# Tuning an antibody against trigger factor

The target was trigger factor from Pseudomonadota, possibly just one domain of the protein. Its binding site spanned strands bearing both hydrophobic and acidic side chains, along with neighboring loops. The binder was an antibody Fv, numbered here sequentially along each chain. All structures and binding effects below were computed, not measured.

Target sequence: MNAQHPVPPARKLADFEGHWSLTRDIVHENGPPAFFEGEAHWTPQGDNLAYLEAGLLTVKGLAPIQGERRYLWGPDLTVYFEDGRVFHHVPARGGPVSHWCDPDQYDGRYDFTHWPSFEVEWQVSGPRKAYRMTSTYRRV

Starting antibody: VH: QVQLQQSGAELVRPGASVTLSCKASGYTFTAYLMHWVKQTPVHGLEWIGTIIPKNGETAYNQKFKGKAILTAGKSSSTAYMELRSLTSEDSAVYYCTGWFIFGDYWGQGTLVTVSA VL: DVVMTQTPLSLPVSLGDQASISCRSSQSLVLFDGENILHWYLQKPGQSPNLLIYKATNRDSGVPDRFSGSGSGTDFTLKISRVEAEDLGVYFCSQVLYLPLTFGGGTKLEIK

The predicted pose of the binder on its target:
């Protein structure tokens, strides 16, 4: 690593609070590409932020599909499913994450180098599915 | 709390037009699809069409193309459906609905009665 | 058009019985991510439909765990483990993967 690529600042939970636009490109092995466009919100819930994303998935030949996802983000950047199980831990400076959801492997990466915009990539691999999602968040 | 509040019952004559409204509250109106559904005893539930409130794009059931016109007011968080050239076959309860959202809400329904 | 066929059309039960409702689609409802884009609704007398189960198996918030959805592809089942009076009404399945969006014909759950 050289001095031309300084270490990104560590992100804190409060940095995410608010309203964001969200786009997501989805590339999968055996079908047409998919595109998601919507919004993401991190809103206070006790010491945590409740994450909600909502928007529309577009795939050629299909109806527009309503998408919605909910998570809870804790002060240590642990992301939880609604039922309280841990999904993953967000590296404060960005970088790789992973999650095993039998039989599928989720390998992700957070990129905060263009803050306040940021990207999250997930590679999903399993016996019946293989796709990559690239999500881009921008402050509204 | 999510609410879809529909306009009141309509009694109209054949050949007229009517516009129904559906005011949304308690959620981000522009982030969710809005559907319109017709219910009659004979045909059950029939999808009329869908609007994307963010950009105004629509998709229609071919059966209702030309009969129904969907629009949305983003600032008022209100969806609209105009029914044109009414006939007795248009007499029904009409719902607005946001499927797969918080508590996945349907409006209370608007009864349209077309009578000479 | 995707045809949604529900059986039975009428399901008389006693309170406490198990109930099972079938929904069959004329095409697979599986999206690329493995999710089934099929939903179940209950319409109680004099009310609008209300969501029970989304994406074939997921209970909506506040729906009792006596309701369960199962199935994949073209064959789907809604089960009620012990019917209560508040469960009476008409059940609909719907698919929202293909245009036009379509509904099953309904199943009336009623006391025998």
């Amino acid at each position: 690593m050289n001095a031309q690529h300084p270490v990104p600042p560590a992100r804190k939970l409060a940095d995410f609070e608010g309203h964001w636009s969200l786009t997501r490109d989805i590339v999968h092995e055996n079908g047409p590409p998919a595109f998601f466009e919507g919004e993401a919100h991190w809103t206070p819930q006790g010491d945590n932020l409740a994450y909600l994303e909502a928007g529309l998935l577009t795939v050629k030949g299909l109806a527009p599909i309503q998408g919605e996802r909910r998570y809870l983000w804790g002060p240590d950047l642990t992301v939880y499913f609604e039922d309280g199980r841990v999904f993953h831990h967000v590296p404060a400076r960005g970088g790789p994450v992973s999650h095993w959801c039998d039989p599928d492997q989720y390998d992700g990466r957070y990129d905060f180098t263009h803050w306040p915009s940021f990207e999250v990539e997930w590679q999903v691999s399993g016996p019946r599915k293989a796709y990559r999602m690239t999500s881009t968040y921008r402050r509204v | 709390q999510v609410q879809l509040q529909q306009s009141g019952a309509e009694l109209v004559r054949p050949g007229a037009s009517v516009t129904l409204s559906c005011k949304a509250s308690g959620y981000t109106f522009t982030a969710y699809l809005m559907h319109w559904v017709k219910q009659t005893p004979v045909h059950g539930l029939e999808w009329i069409g869908t609007i994307i409130p963010k950009n105004g794009e629509t998709a229609y059931n071919q059966k209702f193309k030309g009969k129904a016109i969907l629009t949305a007011g983003k600032s008022s968080s209100t969806a609209y459906m105009e029914l044109r050239s009414l006939t007795s076959e248009d007499s029904a309860v009409y719902y607005c609905t946001g499927w797969f959202i918080f508590g996945d809400y349907w409006g209370q329904g608007t009864l349209v009665t077309v009578s000479a | 058009d995707v045809v949604m066929t529900q059986t039975p059309l009428s399901l008389p039960v006693s309170l406490g019985d198990q109930a099972s409702i079938s929904c069959r689609s004329s095409q697979s409802l599986v999206l690329f991510d493995g999710e089934n884009i099929l939903h179940w609704y209950l319409q109680k007398p004099g009310q609008s439909p209300n969501l029970l189960i989304y994406k074939a198996t997921n209970r909506d918030s506040g729906v009792p765990d006596r309701f369960s959805g199962s199935g994949s592809g073209t064959d789907f089942t809604l089960k009620i483990s012990r019917v209560e009076a508040e469960d009476l009404g008409v059940y609909f399945c719907s698919q929202v993967l293909y245009l036009p969006l379509t509904f099953g014909g309904g199943t009336k759950l009623e006391i025998k």

At the start, the heavy chain lay against target A54, L56, Q66 and E68. The light chain covered a patch around target I26 and L57, plus the loop at L62 and A63. Each variant was built on, and compared with, the best design so far: the working design.

## 1. Heavy-chain T28I + I52N + F100M

Once these changes were in the sequence, predicted affinity was lower. Heavy-chain I28 settled against target H41, and M100 against target G67 and E68, where the old residues had made only glancing contact. But the polar N52 hardly reached target L56, which isoleucine had packed against, and heavy-chain F102 left target E68 and R70. Those losses may have outweighed the gains.

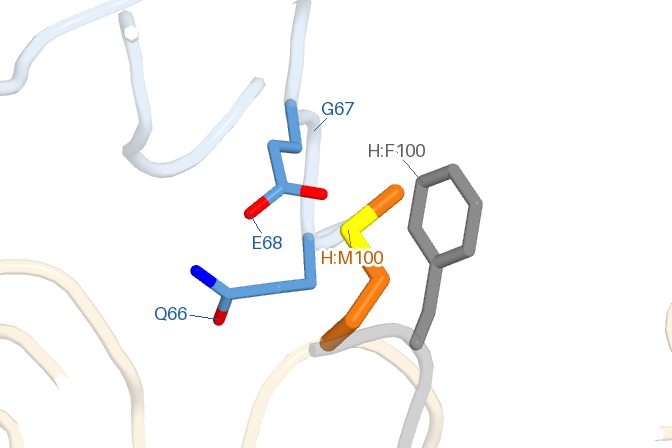
Heavy-chain F100M near target Q66, G67 and E68, with the old side chain gray, the new one orange and target residues blue. Here and below, any dashes link polar atoms that lie close in one sampled model; some don't hold up in repeat predictions, and the text doesn't count them.

## 2. Light-chain F32L + L97S

Our model suggested that this pair severely hindered recognition of the target. Light-chain F32 had rested on target I26, H28, A34 and L57, while L97 had packed against target L62 and shared a backbone hydrogen bond with A63. Shrinking both plausibly weakened these hydrophobic anchors, though the variant could not be placed reliably enough to tell.

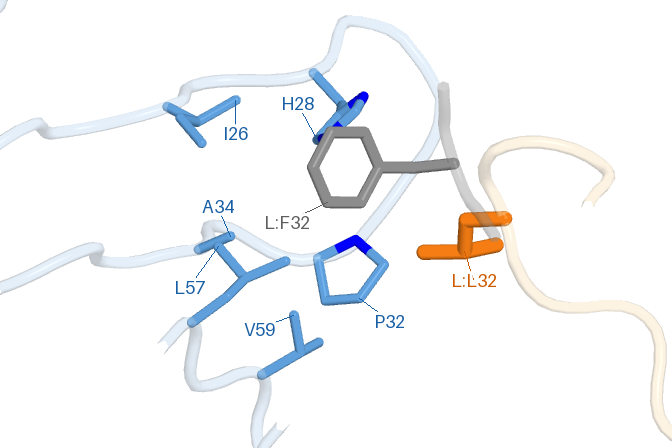
Light-chain F32L with target I26, H28, A34 and L57.

## 3. Heavy-chain T28I + Y32K + light-chain F32Y

This combination was predicted to be strongly unfavorable for binding. Heavy-chain Y32 had packed against target A54, Q66 and E68 and hydrogen-bonded to E68. Lysine kept only Q66, despite a charge that might have suited the glutamate, and heavy-chain I28 found no stable partner. Light-chain Y32 preserved most of the phenylalanine's contacts, trading target A34 for Y131, so the missing heavy-chain ring seemed the likelier problem.

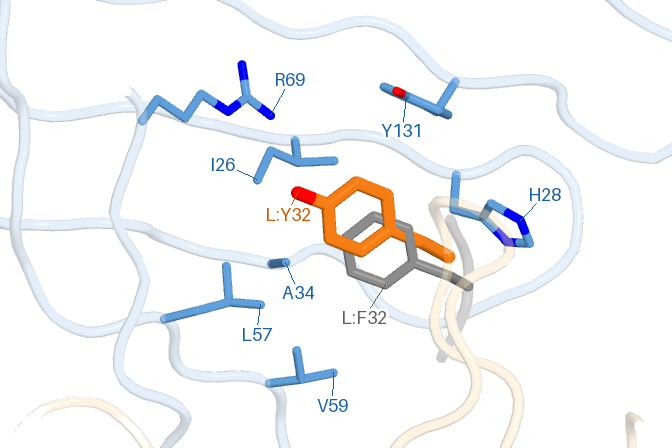
Light-chain F32Y with target I26, H28, A34, L57 and Y131.

## 4. Heavy-chain T28A + L33R + W99F

What these changes did, basically, was sharply reduce predicted binding. No dependable complex emerged. Heavy-chain T28 and W99 had only grazed the target, whereas L33 had packed against target L56, P64 and Q66, with a backbone hydrogen bond to Q66. A long, charged arginine probably suited that spot poorly, although it was never tested alone.

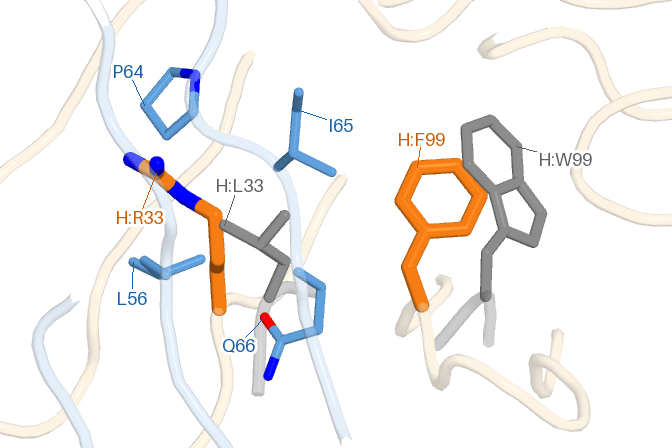
Heavy-chain L33R + W99F with target L56, P64, I65 and Q66.

## 5. Heavy-chain I101Y + light-chain L31V + D33E

With these changes in place, expected affinity was much lower. Light-chain L31 had packed on target I65, and D33 had contacted target K129 and Y131. Heavy-chain I101 had just brushed target E68. Even conservative swaps alter a side chain's reach, but the modelled binding position was too uncertain to reveal a cause.

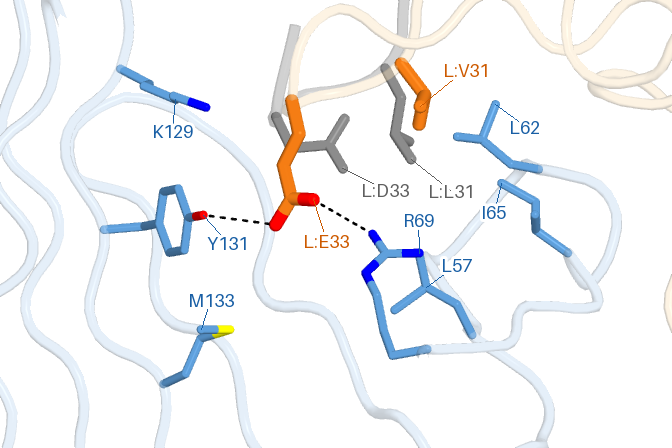
Light-chain L31V + D33E near target I65, K129 and Y131.

## 6. Heavy-chain T28I + light-chain L99Y

The model suggested that this pair enhanced recognition. Heavy-chain I28 packed on target H41, which threonine had scarcely touched. Light-chain Y99 kept the leucine's contact with target A63 and added P64, a natural partner since aromatic rings stack well on proline. Light-chain F32 also picked up target V59. Either change could have driven the gain, and both entered the working design.

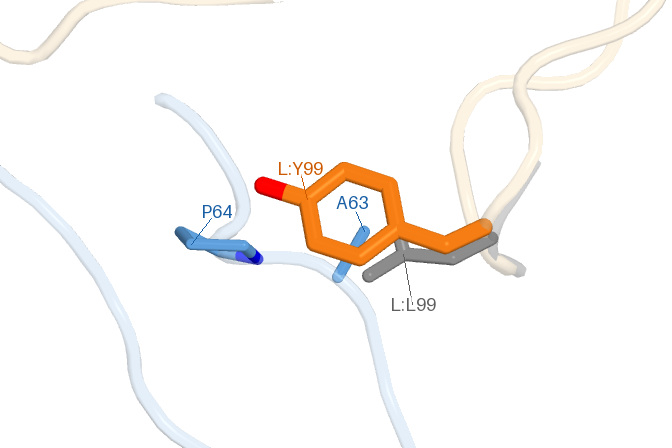
Light-chain L99Y beside target A63 and P64.

## 7. Heavy-chain A31L + F100M

These changes were predicted to be roughly neutral for binding. Heavy-chain L31 kept alanine's packing on target A54 and backbone hydrogen bond to Q66, while extending to E39. M100 reached target E68, where phenylalanine had held no lasting contact. However, heavy-chain I28, W99 and I101 all lost packing, perhaps cancelling the benefit. The working design stayed as it was.

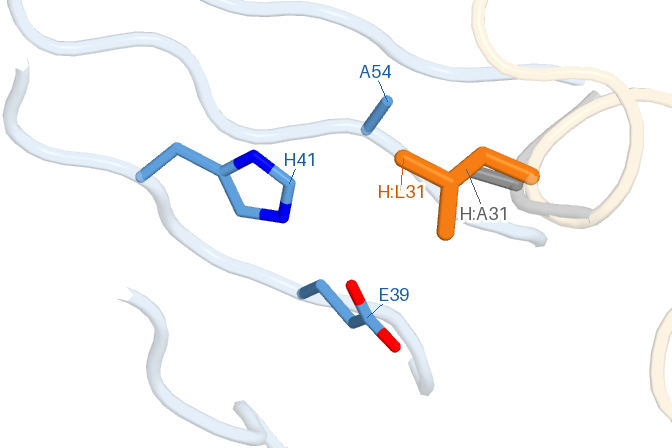
Heavy-chain A31L with target E39, H41 and A54.

## 8. Heavy-chain F102K

What this change did was boost predicted binding. Phenylalanine had packed against target E68 and R70, while lysine only skimmed E68 and E82. Nearby, heavy-chain I101 shifted from target E68 to Q66. Direct contacts hardly explained the gain, but a positive charge near those glutamates may have helped. K102 was carried forward.

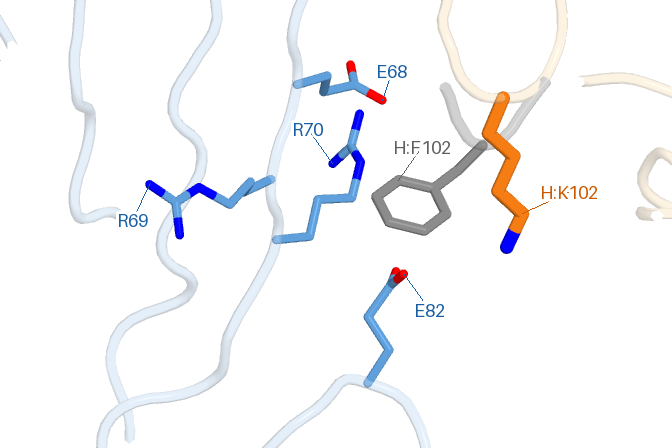
Heavy-chain F102K near target E68, R70 and E82.

## 9. Heavy-chain T30K + A31L + I101S

Once these changes were in, predicted affinity was higher. Heavy-chain K30 formed a salt bridge with target E39, which threonine had barely reached, and L31 added packing on the same glutamate. S101 exchanged isoleucine's packing on target Q66 and G67 for a hydrogen bond to the E68 backbone. A31L had appeared in a neutral variant, hinting that the new polar interactions mattered, though none was isolated. All three joined the working design.

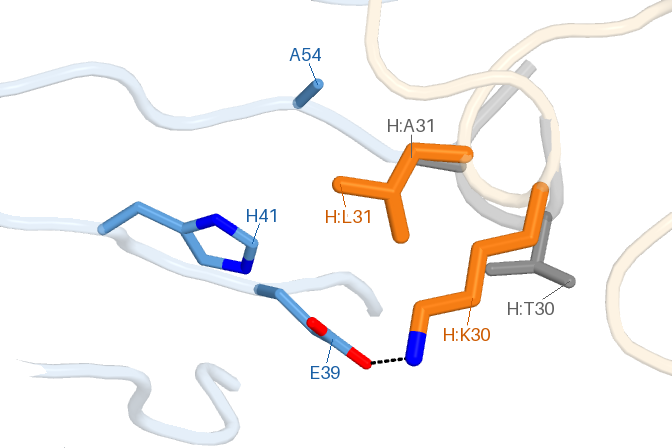
Heavy-chain T30K + A31L with target E39, H41 and A54.

## 10. Heavy-chain I28T + L31A + S101L

Our model suggested that this set greatly hindered recognition. Restoring heavy-chain T28 gave up isoleucine's packing on target H41 and L52. A31 kept the backbone hydrogen bond to target Q66 but lost E39 and A54. L101 lay against target E68, without a hydroxyl to bond to its backbone. The losses in packing and hydrogen bonding may have added up.

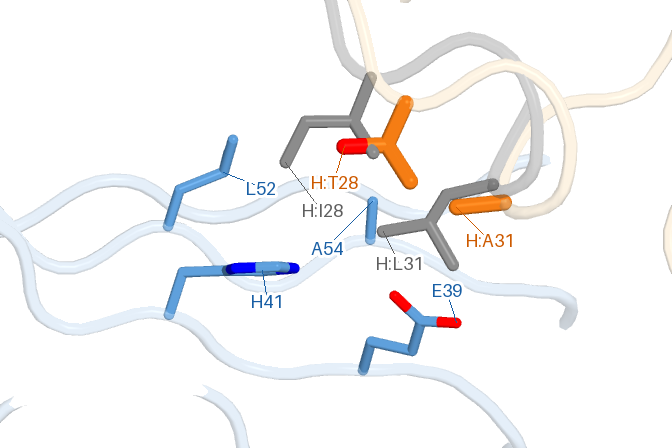
Heavy-chain I28T + L31A with target E39, H41, L52 and A54.

## 11. Heavy-chain L31V + S101I

This pair was computed to be unfavorable for binding. Heavy-chain V31 retained all of leucine's partners, whereas I101 lost serine's hydrogen bond and only grazed target E68. That pointed toward the serine's value, although valine may also have packed less snugly.

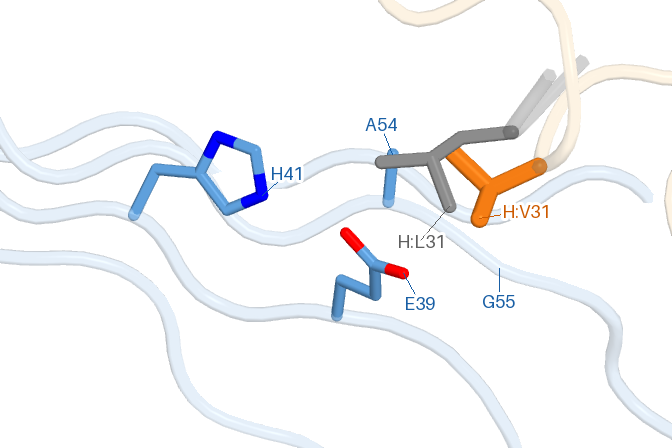
Heavy-chain L31V with target E39, H41, A54 and G55.

## 12. Heavy-chain Y32R + S101Y

Basically, these changes cut predicted binding steeply. Heavy-chain R32 made a salt bridge with target E68 and still touched Q66, but lost tyrosine's packing on A54 and E68. Y101 replaced serine's hydrogen bond with packing on target E68, and heavy-chain I28 left target H41. The new charge pair apparently could not make up for those losses.

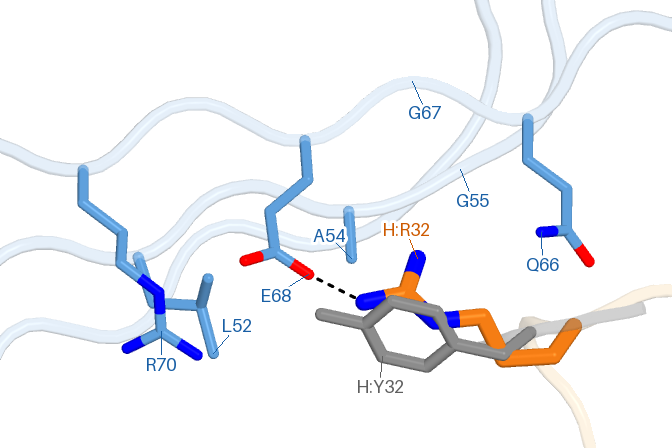
Heavy-chain Y32R with target A54, Q66 and E68.

## 13. Heavy-chain I28T + L31G + S101L

With these changes in the sequence, expected affinity was far lower. Heavy-chain T28 barely met target H41, G31 lost all of leucine's contacts, and L101 packed on target L52 instead of bonding to E68. Heavy-chain K30 also lost its salt bridge, and Y32 slipped off target A54 and Q66. Glycine's flexibility may have unsettled the whole loop.

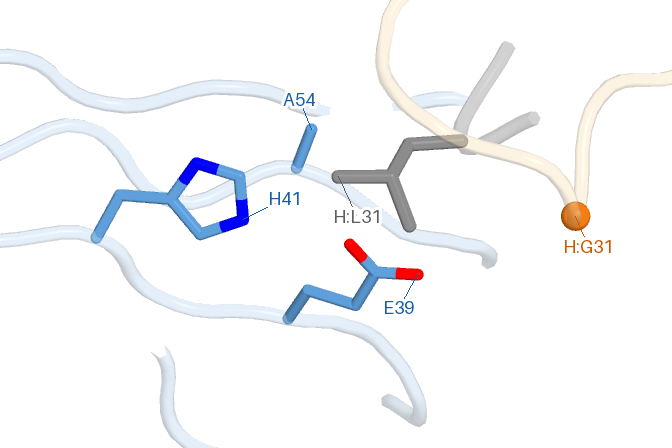
Heavy-chain L31G near target E39, H41 and A54.

## 14. Heavy-chain Y32I + K102N + light-chain V96I

The model suggested that this combination badly hindered recognition. Heavy-chain I32 packed along target A54, G55, L56 and Q66 but lost E68, while neighboring K30 and L31 let go of target E39. Heavy-chain K102, which by now formed a salt bridge with target E82, became an uncharged asparagine that only brushed R70. Light-chain I96 remained peripheral, like the valine before it. The lost polar interactions probably outweighed the new packing.

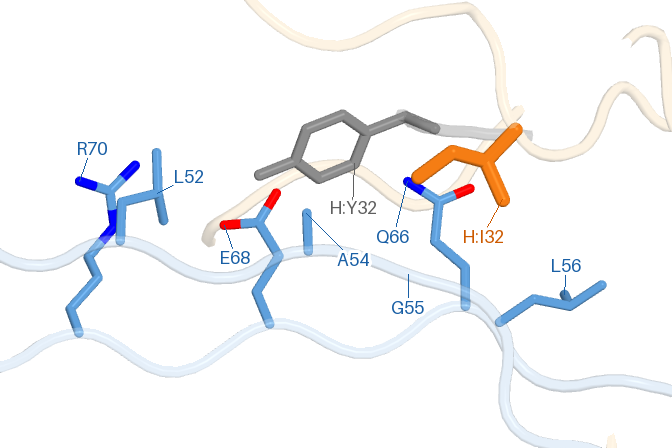
Heavy-chain Y32I with target A54, G55, L56, Q66 and E68.

## What this target wants

The best design was variant 9, carrying heavy-chain T28I + T30K + A31L + I101S + F102K and light-chain L99Y. It was predicted to bind far better than the start, with a confidently modelled interface.

Final antibody: VH: QVQLQQSGAELVRPGASVTLSCKASGYIFKLYLMHWVKQTPVHGLEWIGTIIPKNGETAYNQKFKGKAILTAGKSSSTAYMELRSLTSEDSAVYYCTGWFSKGDYWGQGTLVTVSA VL: DVVMTQTPLSLPVSLGDQASISCRSSQSLVLFDGENILHWYLQKPGQSPNLLIYKATNRDSGVPDRFSGSGSGTDFTLKISRVEAEDLGVYFCSQVLYYPLTFGGGTKLEIK

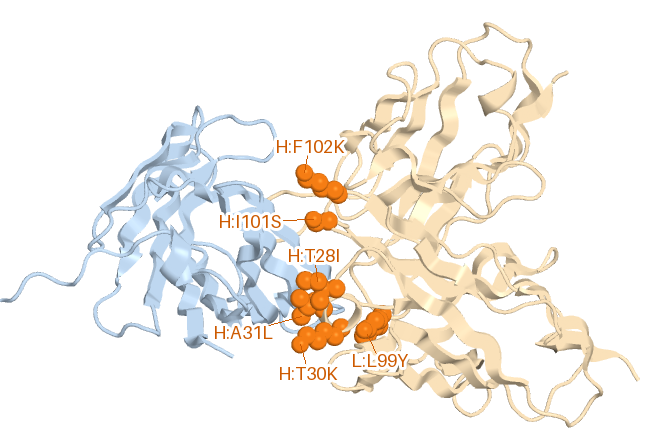
The final complex, with the target pale blue, the antibody pale orange and the side chains that differ from the start as orange spheres.

The predictions favored hydrophobic packing backed by well-placed polar groups. On the heavy chain, that meant I28 against target H41 and L52, L31 against A54, and L33 and I52 against L56, with the backbones of positions 31 and 33 bonding to target Q66. Heavy-chain Y32 supplied both a ring and a hydrogen bond to target E68, and the small, polar S101 reached that residue's backbone. Heavy-chain lysines at 30 and 54 paired with target E39, and the one at 102 with E82.

On the light chain, the predictions favored F32 on the patch around target I26 and L57, and L31 on target I65. Light-chain L97, Y98 and Y99 covered the target loop from L62 to P64.

The predictions argued against replacing heavy-chain Y32, even with a positive charge, putting arginine at heavy-chain 33, swapping heavy-chain S101 for something bulky, or shrinking the hydrophobic anchors. Those warnings came from combined changes, so each individual position's share remained an inference.